User: The target is a bacterial addiction module toxin of the HicA family.

Target sequence: MLTDSREIIRRLEREGWALVRSKGSHRQYKHPTKVGRITVAHPKKNIPPKTAADIYRQAGWPKD

Starting minibinder: MSLAQKVANAVDTVYEAARESKDPELRAILRRLRRVLRKDLTRALQVQLRLFRRRMRRIDRESGLYRMAQGLASLIERELRRRGVPPSQ

Reply: All structures and changes in binding discussed here are predictions, not measurements.

User: What does E20D+S21D do to the binder?

Reply: Both positions are in helix 1, where E20 rests against target L19, V20 and R21, while S21 makes no lasting contact. The mutant is predicted to bind much more weakly. It has no reliable bound pose. Aspartate may be too short to replace E20, though S21D could also contribute.

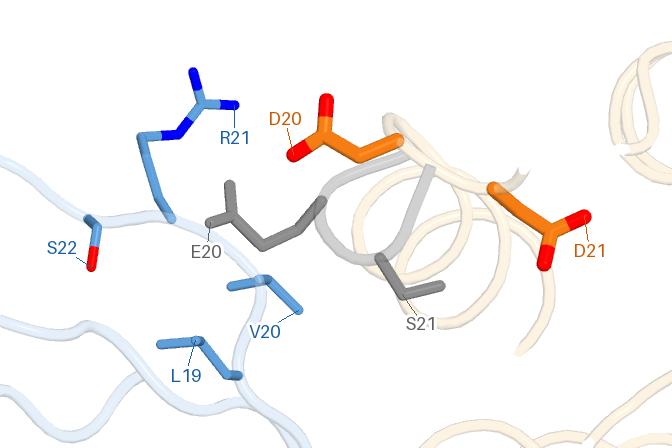
E20D+S21D near target L19, V20, R21 and S22, with old side chains in gray, new ones in orange and target residues in blue. The close-ups each come from a single predicted structure, whose polar contacts are dashed; the text follows the consensus of the predictions, so the two can differ.

User: What about E16S+E20L?

Reply: This changes E20 along with its helix 1 neighbor E16, which touches target V20 and forms salt bridges with target K30 and R37. The pair is predicted to diminish binding sharply. No convincing complex emerges, perhaps because two negative charges disappear from beside a positively charged patch.

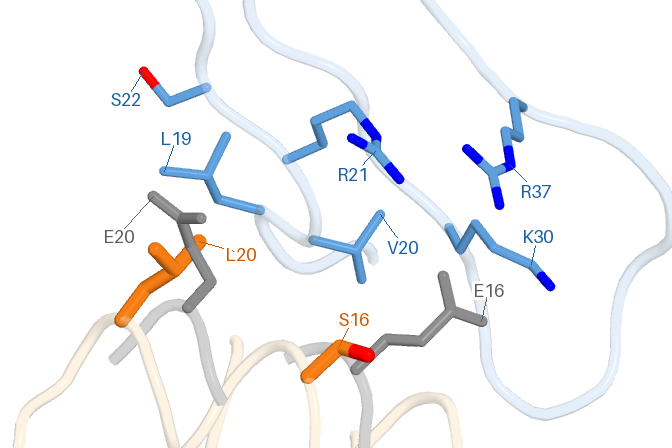
E16S+E20L with target L19 through S22, K30 and R37.

User: And E20D alone?

Reply: The side chain lying against target L19, V20 and R21 keeps its charge but loses one methylene group. That is predicted to diminish binding greatly. The binder's placement becomes uncertain, suggesting that charge is not enough here and that glutamate's reach matters.

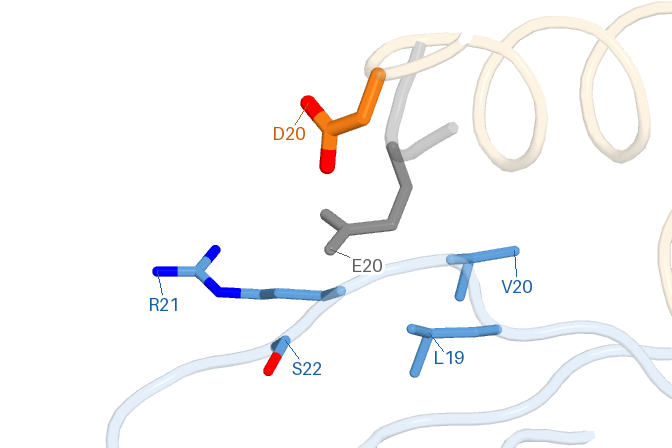
E20D laid onto the earlier design's pose, beside target L19 through S22.

User: How does E16I+G64N fare?

Reply: Binder E16 pairs with target K30 and R37, while G64, in helix 4, grazes target E13, G16, W17 and A18. This mutant is predicted to bind far more weakly. Its contacts cannot be assigned with confidence. Isoleucine cannot form salt bridges and asparagine may crowd a close approach, so either could be responsible.

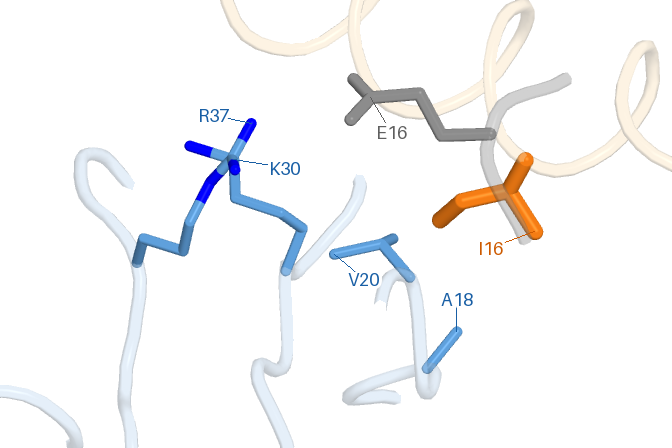
E16I with target A18, V20, K30 and R37.

User: What happens with T13Y+A17I?

Reply: In helix 1, T13 sits against target K30 and P32, and A17 lightly brushes target A18, L19 and V20. Enlarging both is predicted to diminish binding severely. There is no dependable pose, and one or both side chains may be too bulky to let the helix lie close.

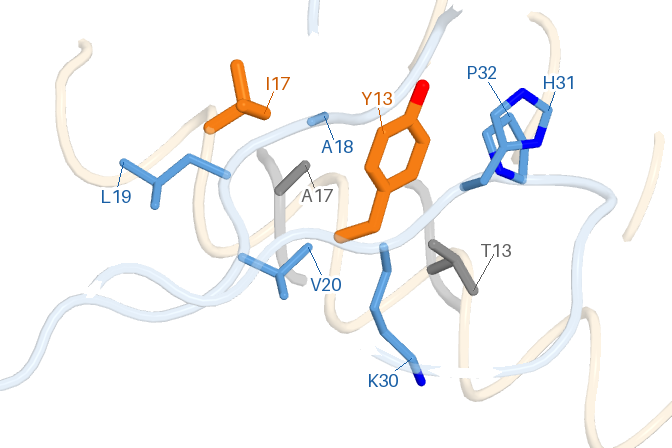
T13Y+A17I with target A18 through V20 and K30 through P32.

User: What about L65F+R67K in helix 4?

Reply: Binder L65 just reaches target A18, while R67 leans on target R14 and hydrogen bonds to its backbone. The mutant is predicted to bind more weakly. Its pose is uncertain. Lysine may not reproduce arginine's hydrogen bond, or the phenylalanine ring may fit poorly.

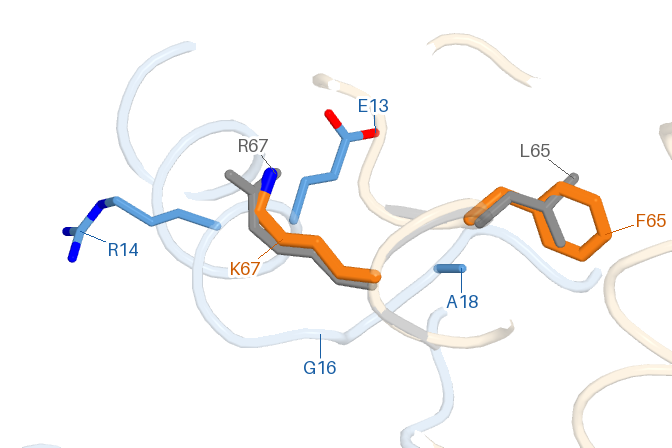
L65F+R67K with target E13, R14, G16 and A18.

User: And A17I+E20L?

Reply: Both binder residues face the target strand around L19 and V20, with E20 making the fuller contact. Together the mutations are predicted to diminish binding greatly. No trustworthy pose results. Extra hydrophobic bulk seems a poor substitute for a small residue beside a long, charged one, though the two effects are not separated.

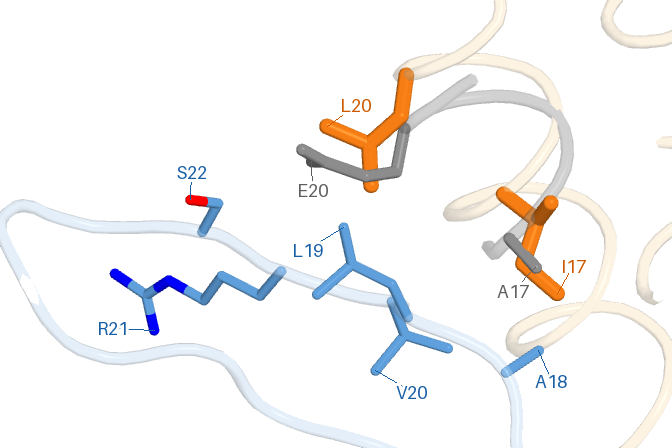
A17I+E20L with target A18 through S22.

User: What does G71R do?

Reply: G71, in helix 4, makes only glancing contact with target P32. With arginine there, the design is predicted to bind much more weakly. It finds no clear placement, plausibly because a long, charged side chain is a poor partner for proline's nonpolar ring.

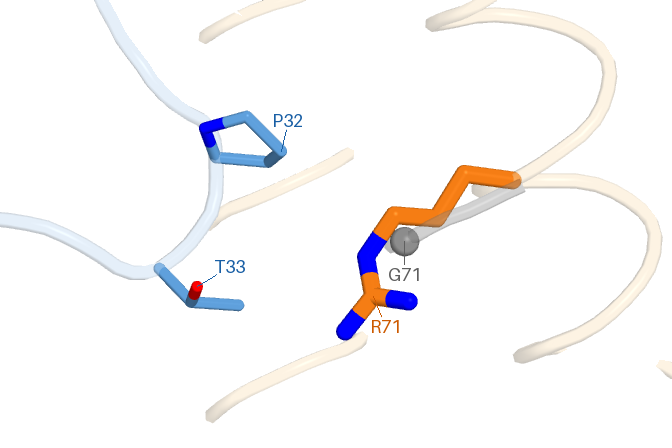
G71R beside target P32 and T33.

User: How about A10V+G71I?

Reply: A10, in helix 1, rests on the same target P32 that G71 skims. This pair is predicted to boost binding greatly, and it replaces the starting sequence as the best design so far.

Both V10 and I71 lie against that proline. Elsewhere, binder R67 shifts its packing from target R14 to G16, and binder L75 loses contact with target T33. Better nonpolar cover for the proline probably explains the gain, though neither mutation can be credited separately.

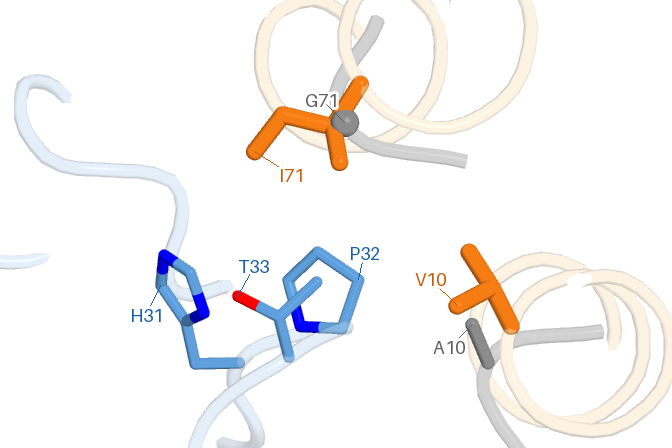
A10V+G71I with target H31, P32 and T33.

User: Building on that design, what does G64H do?

Reply: It puts a ring where binder G64 passes close to target E13, G16, W17 and A18. The mutation is predicted to diminish binding steeply. The complex is no longer well defined, which suggests that this spot has little room for a side chain.

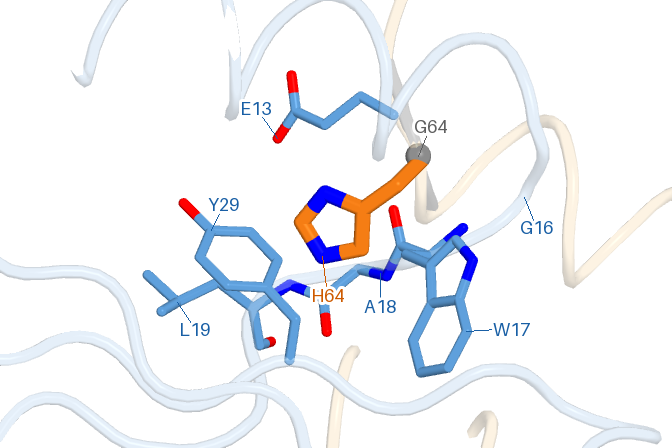
G64H laid onto the earlier design's pose, near target E13, G16 through L19 and Y29.

User: And T13Q?

Reply: Binder T13 nestles against target K30 and P32. The glutamine mutant is predicted to bind far more weakly than the best design so far. No reliable contacts can be read from it, but threonine's compact, branched shape probably fits where a longer polar chain does not.

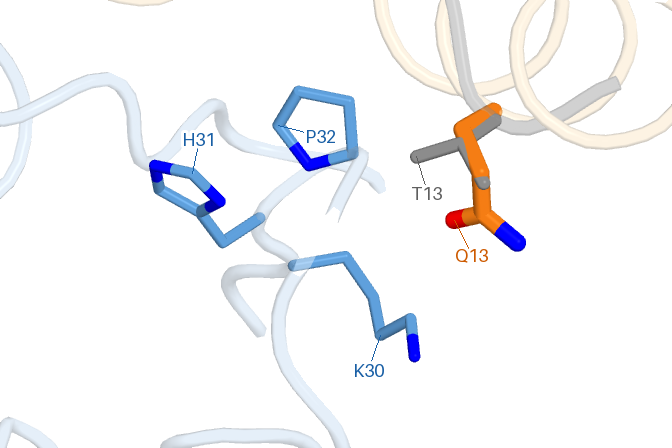
T13Q beside target K30, H31 and P32.

User: What comes of V10I+E16T?

Reply: Binder V10 contacts target P32, and E16 supplies the salt bridges to target K30 and R37. This combination is predicted to diminish binding heavily. The pose is unresolved. As in the other E16 mutants, the missing charge is a likely cause, although isoleucine could also overfill position 10.

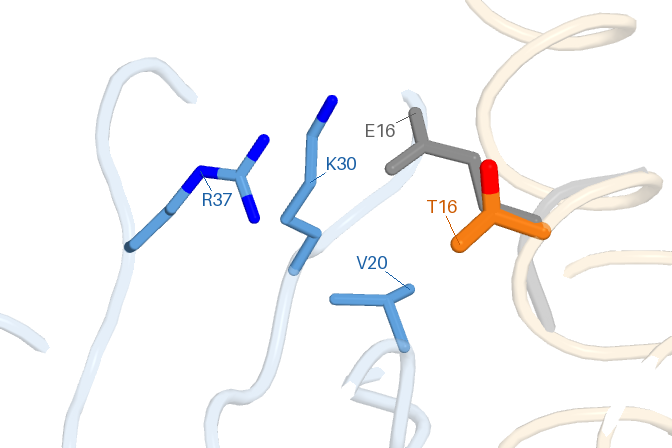
E16T laid onto the earlier design's pose, with target V20, K30 and R37.

User: What about G64H+R67D?

Reply: Binder G64 skims the target around G16, while R67 touches that glycine and hydrogen bonds to the backbone of target R14. The mutant is predicted to bind much more weakly. It lacks a credible pose. G64H already does comparable harm alone, so this says little about aspartate at position 67.

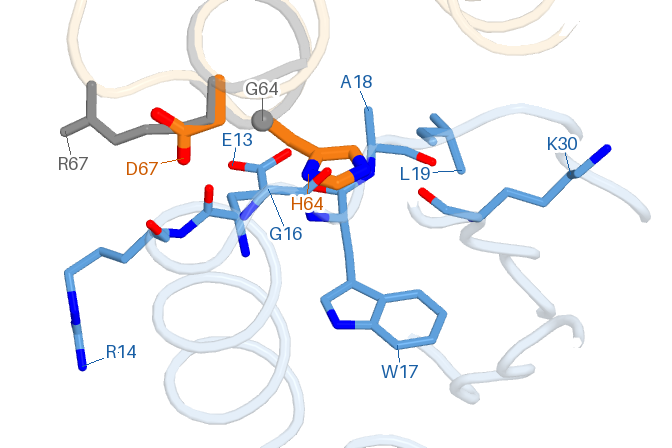
G64H+R67D laid onto the earlier design's pose, with target E13, R14, G16 through L19 and K30.

User: How does R67N fare?

Reply: It replaces that same arginine, which contacts target R14 and G16, with a short, neutral amide. The mutant is predicted to bind more tightly, so R67N joins A10V+G71I in the best design so far. N67 hydrogen bonds to the backbone of target E13 instead. A shorter side chain may give up less freedom of movement in making such a bond.

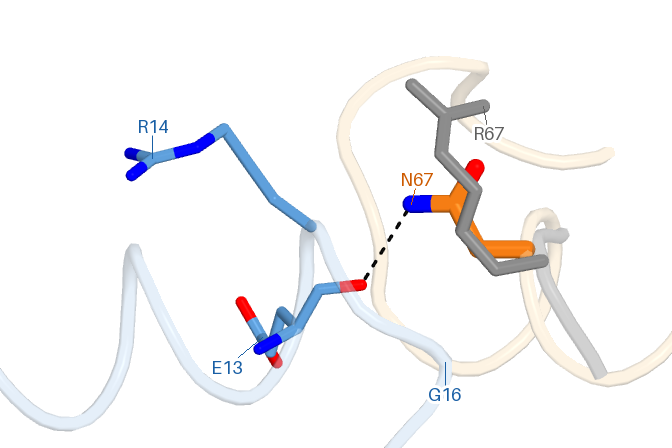
R67N with target E13, R14 and G16.

User: And V10I+A17W?

Reply: Binder V10 lies on target P32, and A17 only brushes target A18, L19 and V20. These mutations are predicted to diminish binding drastically. No firm pose emerges. Tryptophan may be too large to sit against the target strand, but V10I could share the blame.

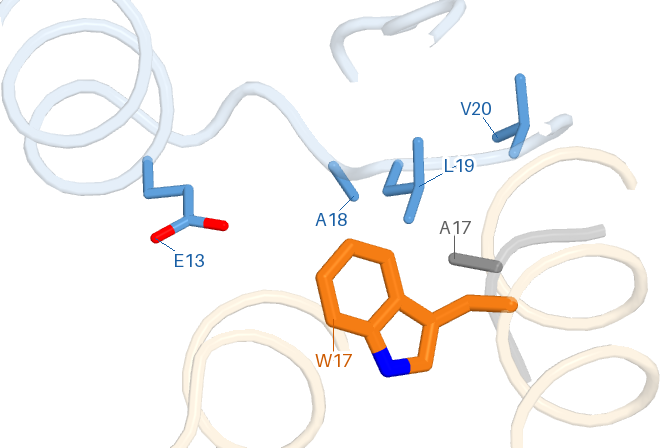
A17W near target E13, A18, L19 and V20.

User: What does E20D do in this background?

Reply: Binder E20 still lies along target L19, V20 and R21. Shortening it is again predicted to diminish binding greatly. D20 makes no lasting contact with the target, which supports the idea that this position needs glutamate's length.

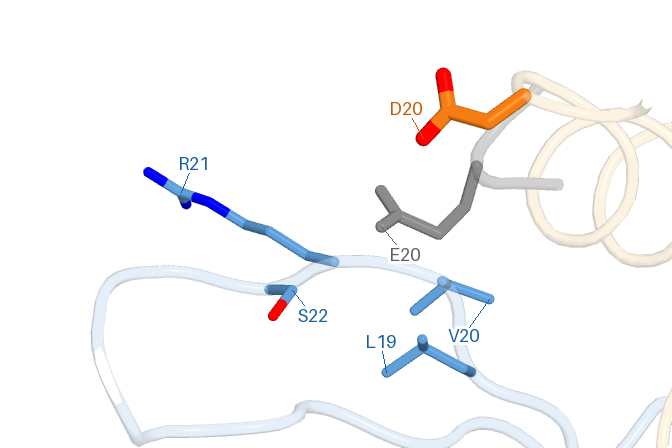
E20D beside target L19, V20, R21 and S22.

User: What happens with A17W+G64V?

Reply: Binder A17 and G64 sit on different helices, and both lightly touch the target around A18. The mutant is predicted to bind far more weakly. Its placement is unclear, and added bulk at either position could hold the binder away from the target.

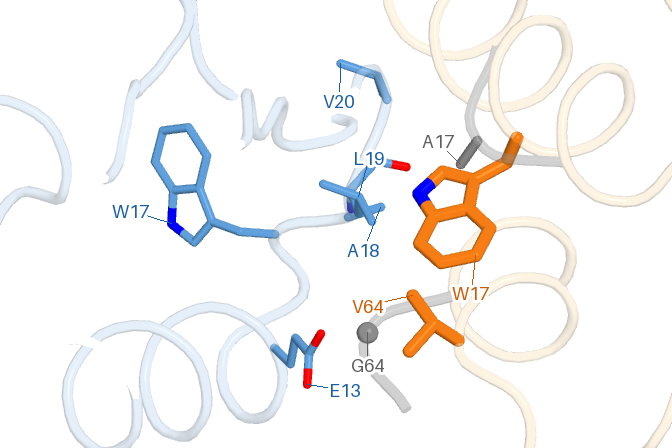
A17W+G64V with target E13 and W17 through V20.

User: How about V10A+V14T?

Reply: Binder V10, which touches target P32, returns to alanine, while V14, also in helix 1, has no persistent target contact. The pair is predicted to boost binding, and both mutations are kept. A10 still rests on the proline and T14 makes no persistent contact either, so the contacts do not explain the gain. They do suggest that valine at position 10 is dispensable.

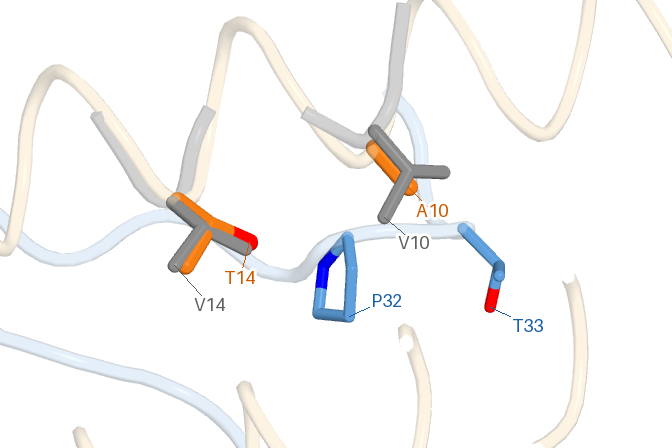
V10A+V14T with target P32 and T33.

User: Which design is best overall?

Reply: It carries V14T+R67N+G71I, with position 10 back at its original alanine. It is predicted to bind much more tightly than the starting design, and its interface is modelled with confidence.

Final sequence: MSLAQKVANAVDTTYEAARESKDPELRAILRRLRRVLRKDLTRALQVQLRLFRRRMRRIDRESGLYNMAQILASLIERELRRRGVPPSQ

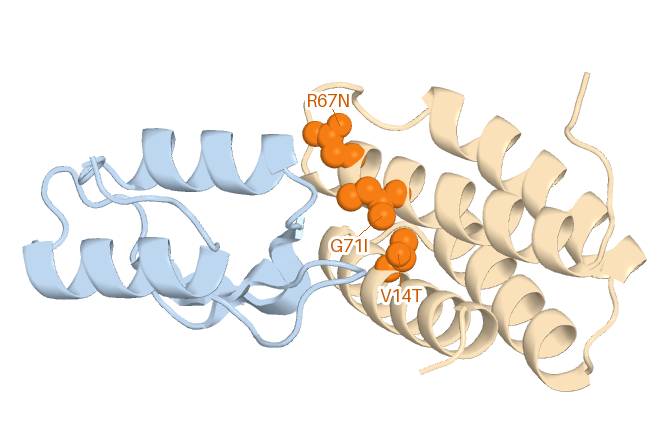
The whole final complex, with the target in pale blue, the binder in pale orange and side chains that differ from the start as orange spheres.

User: What does this target want from a binder?

Reply: The predictions favor close, largely nonpolar packing around target P32, supplied by binder A10 and T13 in helix 1 and by M68 and I71 in helix 4. M68, which is never varied, also touches target A18 and H31. Along helix 1 they favor two glutamates: E16 for a salt bridge with target K30, and E20 to reach target L19, V20 and R21. At binder position 67 they prefer asparagine, which hydrogen bonds to the backbone of target E13.

The clearest things to avoid in the binder are aspartate at 20, glutamine at 13, histidine at 64 and arginine at 71. Replacing E16 or enlarging A17 also looks unfavorable, though that evidence comes only from paired mutations. A light contact does not always mean spare room: the predictions favor a larger, hydrophobic side chain at 71, but small residues at 17 and 64.